Editing an antibody against an Actinoplanes DUF1508 protein

The target was a DUF1508 domain-containing protein from Actinoplanes, possibly a single domain of it: MAERIIGAMRTADGYWRVEVVKEGRGQWFRVWHGATVVHDRAGISTVQRILGDTFDTLQPVEIESGAA

The starting design was an antibody Fv: VH: EVQLQQSGPELVKPGASVKISCKASGYDFTDYPLHWVKQSHGKSLEWVGYTNPYSGSTGYNQKFKSKATLTLDNSSRTAYMELRSLTSEDSAVYYCVRMSFLLFLPSKDYWGQGTTLTVSS VL: DIKMTQSPSSMYASLGERVTITCKASQGIYNWLSWFQQKPGKSPKTLIYRASNLLDGVPSRFSGSGSGQDYSLTISSLEYEDMGIYYCLQVNNFRATFGAGTKLELK

Modelled complex:
Amino acid sequence: MAERIIGAMRTADGYWRVEVVKEGRGQWFRVWHGATVVHDRAGISTVQRILGDTFDTLQPVEIESGAA
Amino acid sequence: EVQLQQSGPELVKPGASVKISCKASGYDFTDYPLHWVKQSHGKSLEWVGYTNPYSGSTGYNQKFKSKATLTLDNSSRTAYMELRSLTSEDSAVYYCVRMSFLLFLPSKDYWGQGTTLTVSS
Amino acid sequence: DIKMTQSPSSMYASLGERVTITCKASQGIYNWLSWFQQKPGKSPKTLIYRASNLLDGVPSRFSGSGSGQDYSLTISSLEYEDMGIYYCLQVNNFRATFGAGTKLELK
Repeated sequence: MAERIIGAMRTADGYWRVEVVKEGRGQWFRVWHGATVVHDRAGISTVQRILGDTFDTLQPVEIESGAA
Repeated sequence: EVQLQQSGPELVKPGASVKISCKASGYDFTDYPLHWVKQSHGKSLEWVGYTNPYSGSTGYNQKFKSKATLTLDNSSRTAYMELRSLTSEDSAVYYCVRMSFLLFLPSKDYWGQGTTLTVSS
Repeated sequence: DIKMTQSPSSMYASLGERVTITCKASQGIYNWLSWFQQKPGKSPKTLIYRASNLLDGVPSRFSGSGSGQDYSLTISSLEYEDMGIYYCLQVNNFRATFGAGTKLELK
């Protein structure tokens, strides 16, 4: 089954973009900086580690066609 | 199985403080923030704040910033809410809640059983 | 913080009736909204996540819809077990806002 992007978020400073990816019964995060995927198939603890202090600033945004 | 077990009911006098606990099990404690919610009169739900066990950060509803203090003990997988300078307006049922991260995962929110606080006046 | 305005605050409805409850957000929330049911003496129970997705085990007579700022919960044919209080919830930057609740009573 093809993957679907079911949600998207950005940090308030706009530096990080995080997508919620669903494929079959699996779900994970994809972390972007600009056009670069920094981590794929990430769990929430990995997202927290990468985003650091900006994690609590995540807010929903419209789903975009990514550079990937 | 995810469970949030709260401390038992409290009957306290005005002016006192109380500390309510919420022990988590069945998941990695650092993966999800824990939220606290006040329910007054069996209906009115108000968000008190959250704690994030991963970073130790907290956020408060401004209404509760001078009333509540949220803390964690990661070693015991327990969150705490201390309410101070109690008045009859603080009488309510208080819940700890593990909410879905940004409401996008197909998982339910997990609610503690609630802790009834009665401030006698 | 985002304000959630829920209506009605209470209502009476007959068995088999179609019931609609609404929530309006003070800004767009990109479908990041849940609906809950709370029965007397019980903790709240999630019915719908991400505006329109039913949790497993929730009867199909429940549905959610909406986008932007405006969201609705519909019960297509009310049943006796549907009595209780219904709430919407949004979370943004880990800050949560509930609707004021709708008490649903059978006539």

All structures and binding outcomes here came from computational prediction, not experiment. Residues are numbered sequentially along each chain.

At the start, heavy-chain Thr30, Asp31, Asn52 and Tyr54 met the target's helical Ile44, Gln48 and Arg49. Heavy-chain Tyr50 and Ser57 hydrogen-bonded to target Asp56, while heavy-chain Leu105 touched target Gln27. The light chain followed the target from Phe55 to Glu62 and also reached its Ile6. Each mutant was built on, and compared with, the best design so far, called the incumbent.

1. Heavy-chain S57K replaced the CDR-H2 serine that hydrogen-bonded to target Asp56. The mutant was predicted to bind more tightly and became the incumbent. Lysine lay against Asp56 and reached the backbone of target Asp53 with a hydrogen bond. Its length and positive charge probably suited this acidic patch.

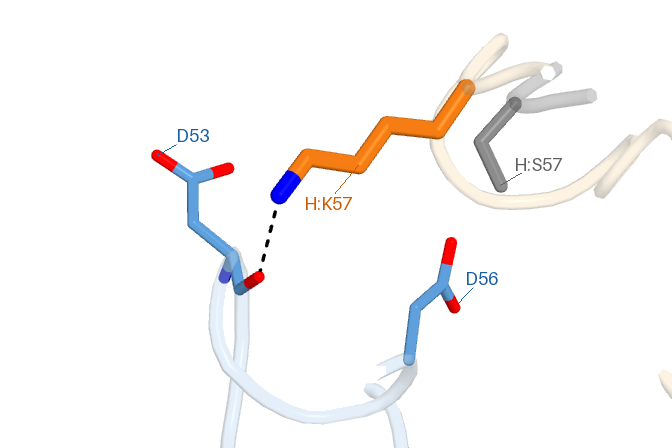
Heavy-chain S57K beside target Asp53 and Asp56, with the old side chain gray, the new one orange and target residues blue. Here and below, any dashes link polar atoms that lie close in one sampled model; only those that persist from model to model count as bonds in the text.

2. Heavy-chain Y32K+F104L was combined with light-chain N92Y+F94R. Tyr32 had no stable contact, Phe104 touched target Val20, Asn92 met target Gln59 and Pro60, and Phe94 rested against target Phe55 and Asp56. Predicted binding was greatly reduced. The antibody could not be placed reliably on the target, so no individual edit could be blamed.

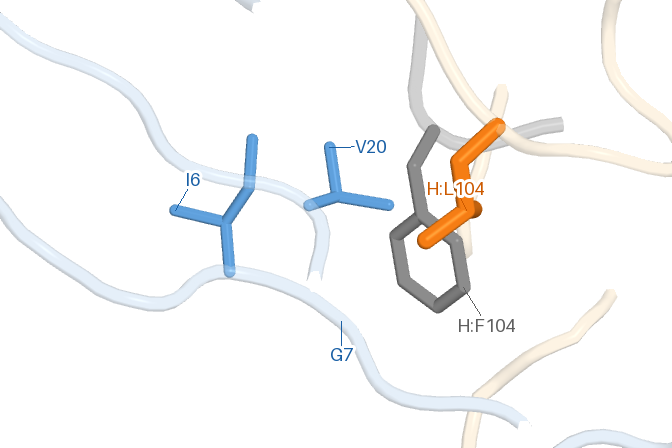
Heavy-chain F104L with target Ile6, Gly7 and Val20.

3. Heavy-chain N52K changed a CDR-H2 asparagine that hydrogen-bonded to target Gln48 and Asp56. This edit alone was predicted to be severely damaging, and again no trustworthy binding position emerged. A compact amide can both donate and accept hydrogen bonds, an arrangement that the longer, charged lysine probably could not reproduce.

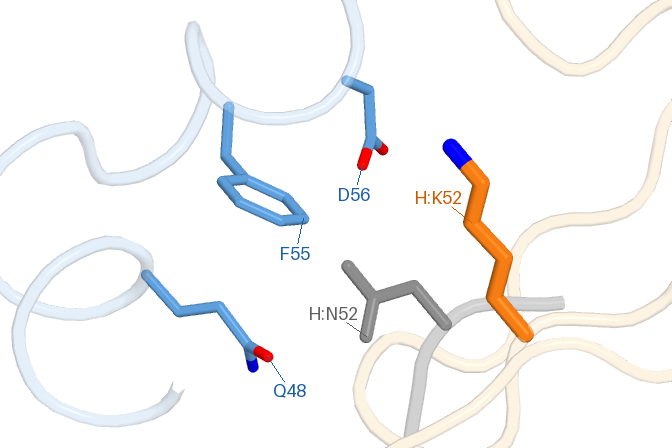
Heavy-chain N52K with target Gln48, Phe55 and Asp56.

4. Heavy-chain Y54K came with light-chain N93Q. Tyr54 had leaned on target Gln48, while Asn93 touched target Thr57 and made a backbone hydrogen bond with target Leu58. Predicted binding was essentially unchanged, and the incumbent stayed. Both replacements kept those contacts and added hydrogen bonds, Lys54 to the target's Ser45 backbone and Gln93 to its Gln59. Heavy-chain Leu102 lost target Met9, however, which may have offset any gain.

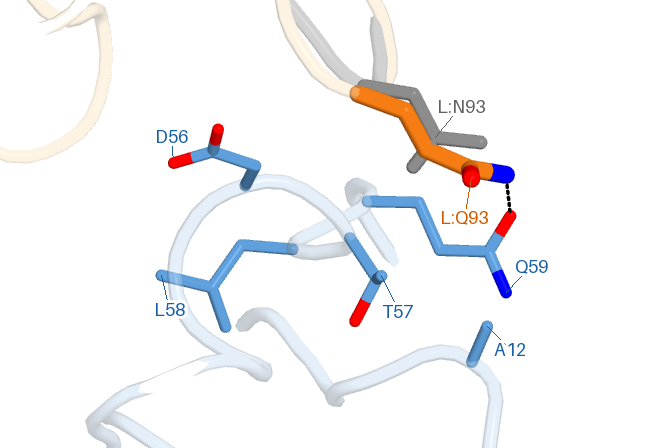
Light-chain N93Q with target Ala12, Asp56, Thr57, Leu58 and Gln59.

5. Heavy-chain L102F+L105P+P106Q+D109S rewrote CDR-H3. Leu102 had touched target Met9, Leu105 met target Gln27, Pro106 only grazed it, and Asp109 had no lasting contact. Predicted binding improved, and all four edits were carried forward. Phe102 spanned target Met9, Leu58, Gln59 and Pro60. Pro105 settled against target Ile6 and Val20, Gln106 reached target Ile6 and Lys22, and Ser109 stayed clear. Broader coverage of these largely nonpolar strands probably helped, though the credit belonged to the set.

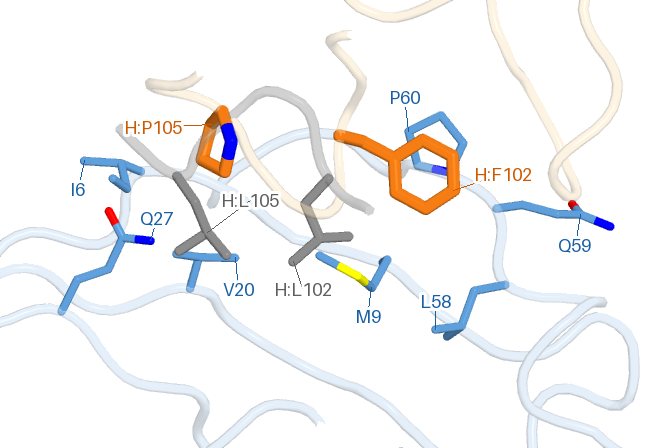
Heavy-chain L102F+L105P with target Ile6, Met9, Val20, Gln27, Leu58, Gln59 and Pro60.

6. Heavy-chain N52M+Y54A altered two CDR-H2 residues. Asn52 had hydrogen-bonded to target Gln48, and Tyr54 lay along target Ser45 and Gln48, bonding to the Ser45 backbone. The pair was predicted to bind more weakly. Both replacements merely brushed the target, and heavy-chain Tyr50 and Lys57 lost their hydrogen bonds too. Removing these polar groups seemed to loosen the whole loop.

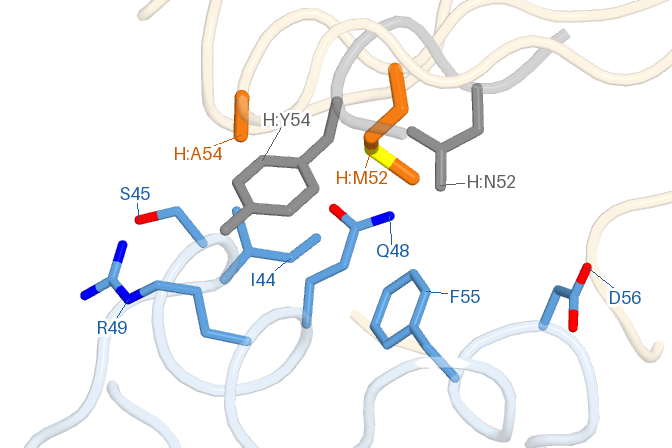
Heavy-chain N52M+Y54A with target Ile44, Ser45, Gln48, Arg49, Phe55 and Asp56.

7. Heavy-chain Y54S+F102T exchanged the rings facing target Ser45 and Gln48 (Tyr54) and target Met9 and Leu58 to Pro60 (Phe102). Predicted binding fell sharply. Ser54 hydrogen-bonded to Gln48, but Thr102 only skimmed target Met9 and Val20, and heavy-chain Asn52 and Gln106 lost contacts. The small side chains probably left too much surface uncovered, although their effects were not separated.

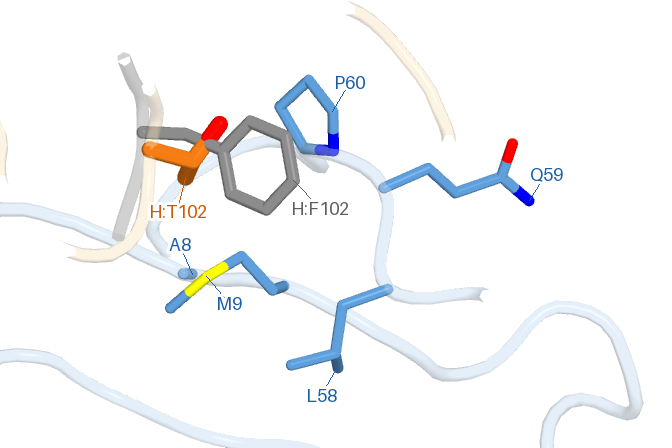
Heavy-chain F102T with target Ala8, Met9, Leu58, Gln59 and Pro60.

8. Heavy-chain F102Y was paired with light-chain Y30L. Phe102 had covered target Met9 and Leu58 to Pro60, and Tyr30, in CDR-L1, lay along target Pro60, Val61 and Glu62. The combination was predicted to be advantageous and became the incumbent. Leu30 kept the same partners, while Tyr102 held Met9, Leu58 and Pro60 and hydrogen-bonded to the Leu58 backbone. Heavy-chain Leu103 and light-chain Arg50 gained hydrogen bonds to target Gln27 and Ile6, respectively, though light-chain Asn93 lost its bond to Leu58. The new hydroxyl plausibly anchored a ring that already fitted.

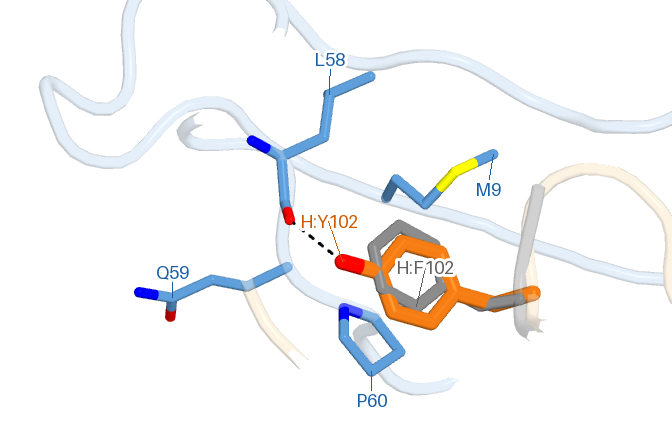
Heavy-chain F102Y with target Met9, Leu58, Gln59 and Pro60.

9. Heavy-chain T30V+L103Y was joined by light-chain L30F+N93R. Thr30 had bonded through its backbone to target Gln48. Leu103 nestled among target Met9, Phe29, Ile44 and Phe55, with a backbone bond to target Gln27. Leu30 touched target Pro60 to Glu62, and Asn93 hydrogen-bonded to target Gln59. Predicted binding was reduced. Light-chain Phe30 kept its contacts, but Val30 and Arg93 lacked the old hydrogen bonds, and Tyr103 retained only Phe55. Tyrosine may have been too bulky for that hydrophobic cluster, though the other edits could also have contributed.

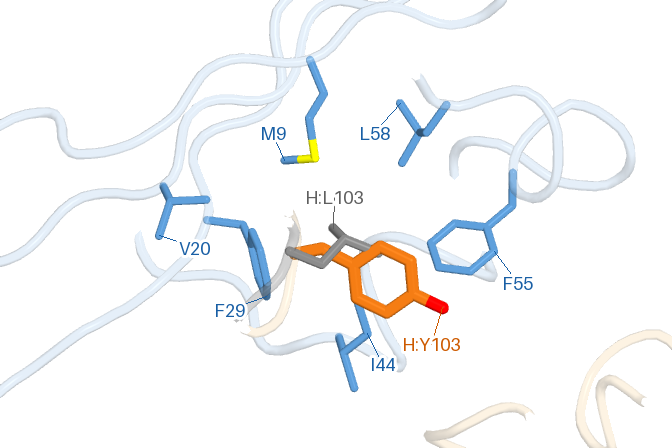
Heavy-chain L103Y with target Met9, Val20, Phe29, Ile44, Phe55 and Leu58.

10. Light-chain L30Y restored the original residue where leucine touched target Pro60, Val61 and Glu62. The edit was predicted to be tolerated, with no clear gain, so leucine stayed. Tyrosine met the same residues, while some contacts shifted elsewhere. Either side chain apparently served, suggesting that heavy-chain F102Y had supplied most of the benefit in mutant 8.

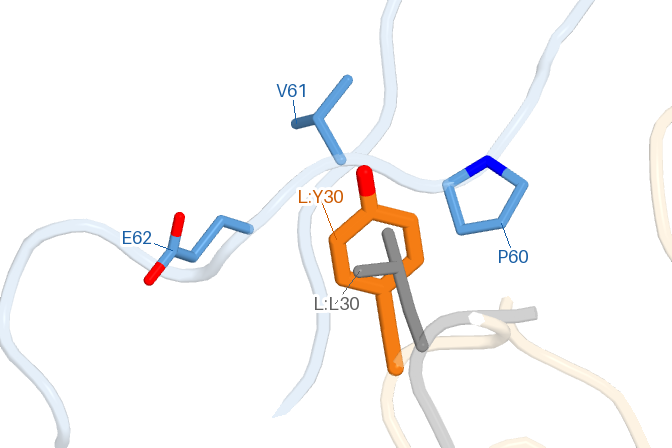
Light-chain L30Y with target Pro60, Val61 and Glu62.

11. Heavy-chain L103P accompanied light-chain L30Y. Leu103 had occupied the hydrophobic cluster and bonded to target Gln27, while Leu30 bordered target Pro60 to Glu62. This mutant was predicted to bind far more weakly. Pro103 touched only target Met9 and Leu58, and heavy-chain Pro105 and Gln106 left target Ile6. Tyr30 kept its contacts and had been neutral alone, which implicated the proline. Short and lacking a backbone NH, it probably underfilled the site and bent the loop.

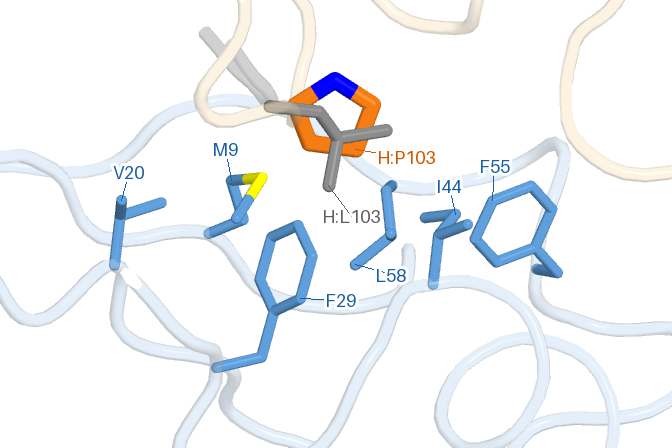
Heavy-chain L103P with target Met9, Val20, Phe29, Ile44, Phe55 and Leu58.

12. Heavy-chain Y102K+P105L replaced the tyrosine bonded to the target's Leu58 backbone and the proline resting against its Ile6 and Val20. A large drop in binding was predicted. Lys102 still touched target Met9 and Leu58 but lost Pro60 and the hydrogen bond. Leu105 traded Ile6 for target Phe29, and heavy-chain Gln106 lost its packing. Either the missing aromatic ring or a looser loop could have been responsible.

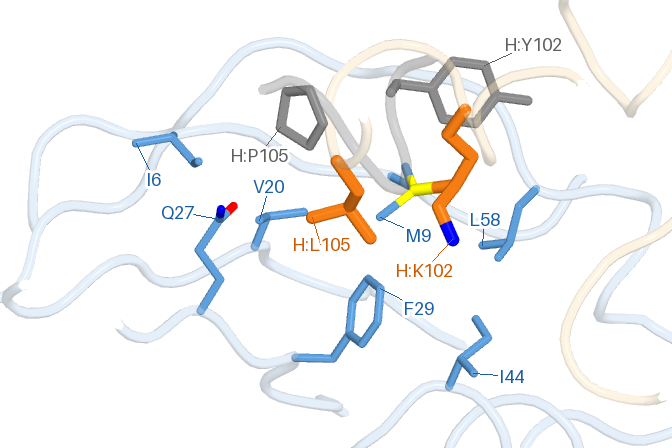
Heavy-chain Y102K+P105L with target Ile6, Met9, Val20, Gln27, Phe29, Ile44 and Leu58.

13. Heavy-chain P105L, by itself, changed the residue facing target Ile6 and Val20. Predicted binding was much reduced. Leu105 made no persistent contact, and heavy-chain Leu103 and Asn52 lost hydrogen bonds, although heavy-chain Lys57 gained a salt bridge to target Asp56. Leucine had been present in the starting design, so proline's rigidity probably mattered to the rewritten loop in particular.

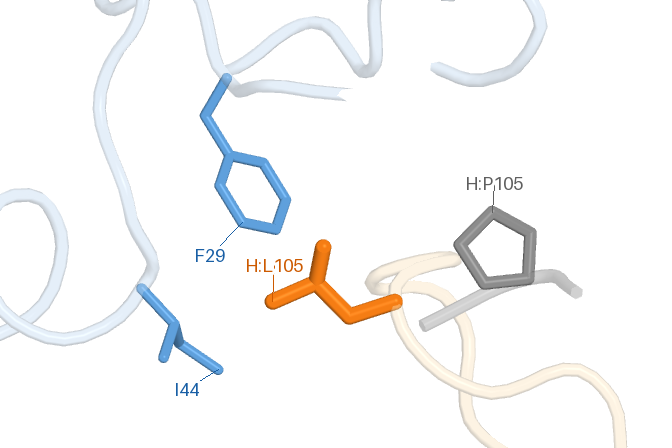
Heavy-chain P105L with target Phe29 and Ile44, the old binder overlaid on the new pose.

14. Light-chain L30K+F94R put positive charges where Leu30 met target Pro60 to Glu62 and Phe94 met target Phe55 and Asp56. The pair was predicted to be highly damaging. Both new side chains made only glancing contact, and light-chain Asn93 let go of target Gln59. Despite the nearby acidic residues, charge apparently could not substitute for nonpolar packing.

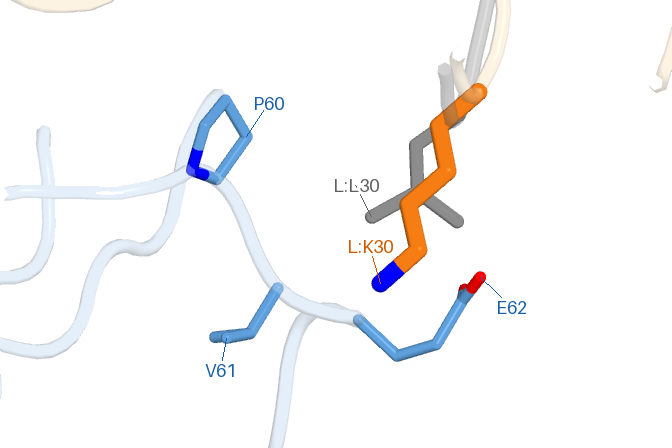
Light-chain L30K with target Pro60, Val61 and Glu62.

15. Heavy-chain Y102F and light-chain L30P removed the hydroxyl bonded to target Leu58 and the leucine lying along target Pro60 to Glu62. Weaker binding was predicted. Phe102 kept target Met9 and Leu58 but lost Pro60 and the hydrogen bond, while Pro30 reached only Pro60. Both losses may have counted.

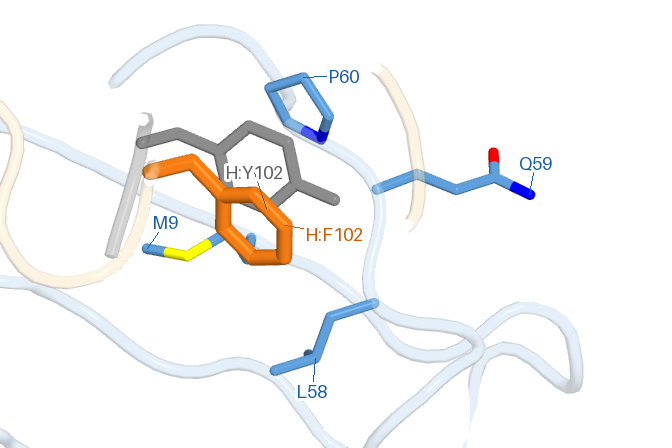
Heavy-chain Y102F with target Met9, Leu58, Gln59 and Pro60.

16. Heavy-chain Y102R replaced the tyrosine that covered target Met9, Leu58 and Pro60. The mutant was predicted to bind much more weakly. Arginine retained Met9 and Pro60 but neither touched nor bonded to Leu58, and light-chain Arg50 lost its bond to target Ile6. A flexible, charged side chain seemed a poor match for this nonpolar patch.

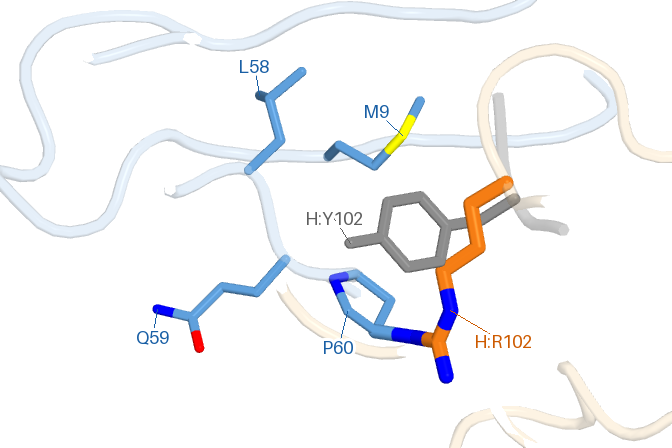
Heavy-chain Y102R with target Met9, Leu58, Gln59 and Pro60.

The best design overall was mutant 8, carrying heavy-chain S57K+L102Y+L105P+P106Q+D109S and light-chain Y30L relative to the start. It was predicted to bind far more tightly than the starting design, with moderate confidence in the modelled interface.

Its sequence was: VH: EVQLQQSGPELVKPGASVKISCKASGYDFTDYPLHWVKQSHGKSLEWVGYTNPYSGKTGYNQKFKSKATLTLDNSSRTAYMELRSLTSEDSAVYYCVRMSFYLFPQSKSYWGQGTTLTVSS VL: DIKMTQSPSSMYASLGERVTITCKASQGILNWLSWFQQKPGKSPKTLIYRASNLLDGVPSRFSGSGSGQDYSLTISSLEYEDMGIYYCLQVNNFRATFGAGTKLELK

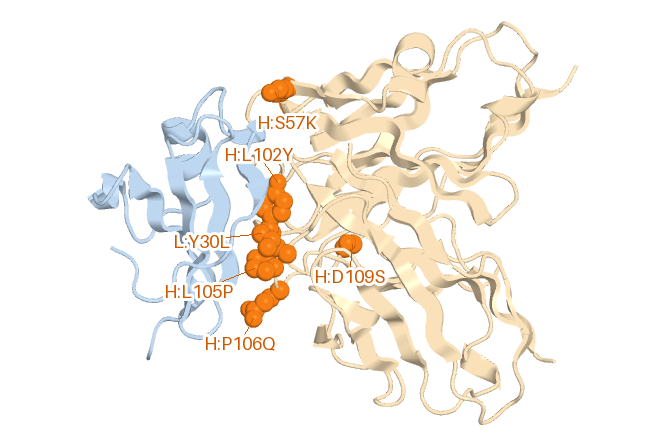
The final complex, with the target pale blue, the binder pale orange and side chains that differ from the start as orange spheres.

For this target, the predictions favored a CDR-H3 that covered its nonpolar surface. Heavy-chain Tyr102 supplied a ring over target Met9 and Pro60 and a hydrogen bond to the Leu58 backbone. Heavy-chain Leu103 and Phe104 met target Phe29 and Ile44, while rigid Pro105 sat against target Ile6 and Val20, and Gln106 bonded to target Lys22. Around the target's Gln48 and Asp56, polar partners were favored, especially heavy-chain Asn52 and Lys57, alongside Tyr50 and a long side chain at position 54. On the light chain, the predictions favored leucine or tyrosine at position 30, and keeping Phe94 against target Phe55.

Single edits argued against heavy-chain Lys52, Arg102 and, in the rewritten loop, Leu105, and the evidence against heavy-chain Pro103 was nearly as direct. Combined edits cautioned, less firmly, against small residues at heavy-chain positions 54 and 102, tyrosine at heavy-chain 103, proline at light-chain 30, and positive charge at light-chain 30 or 94.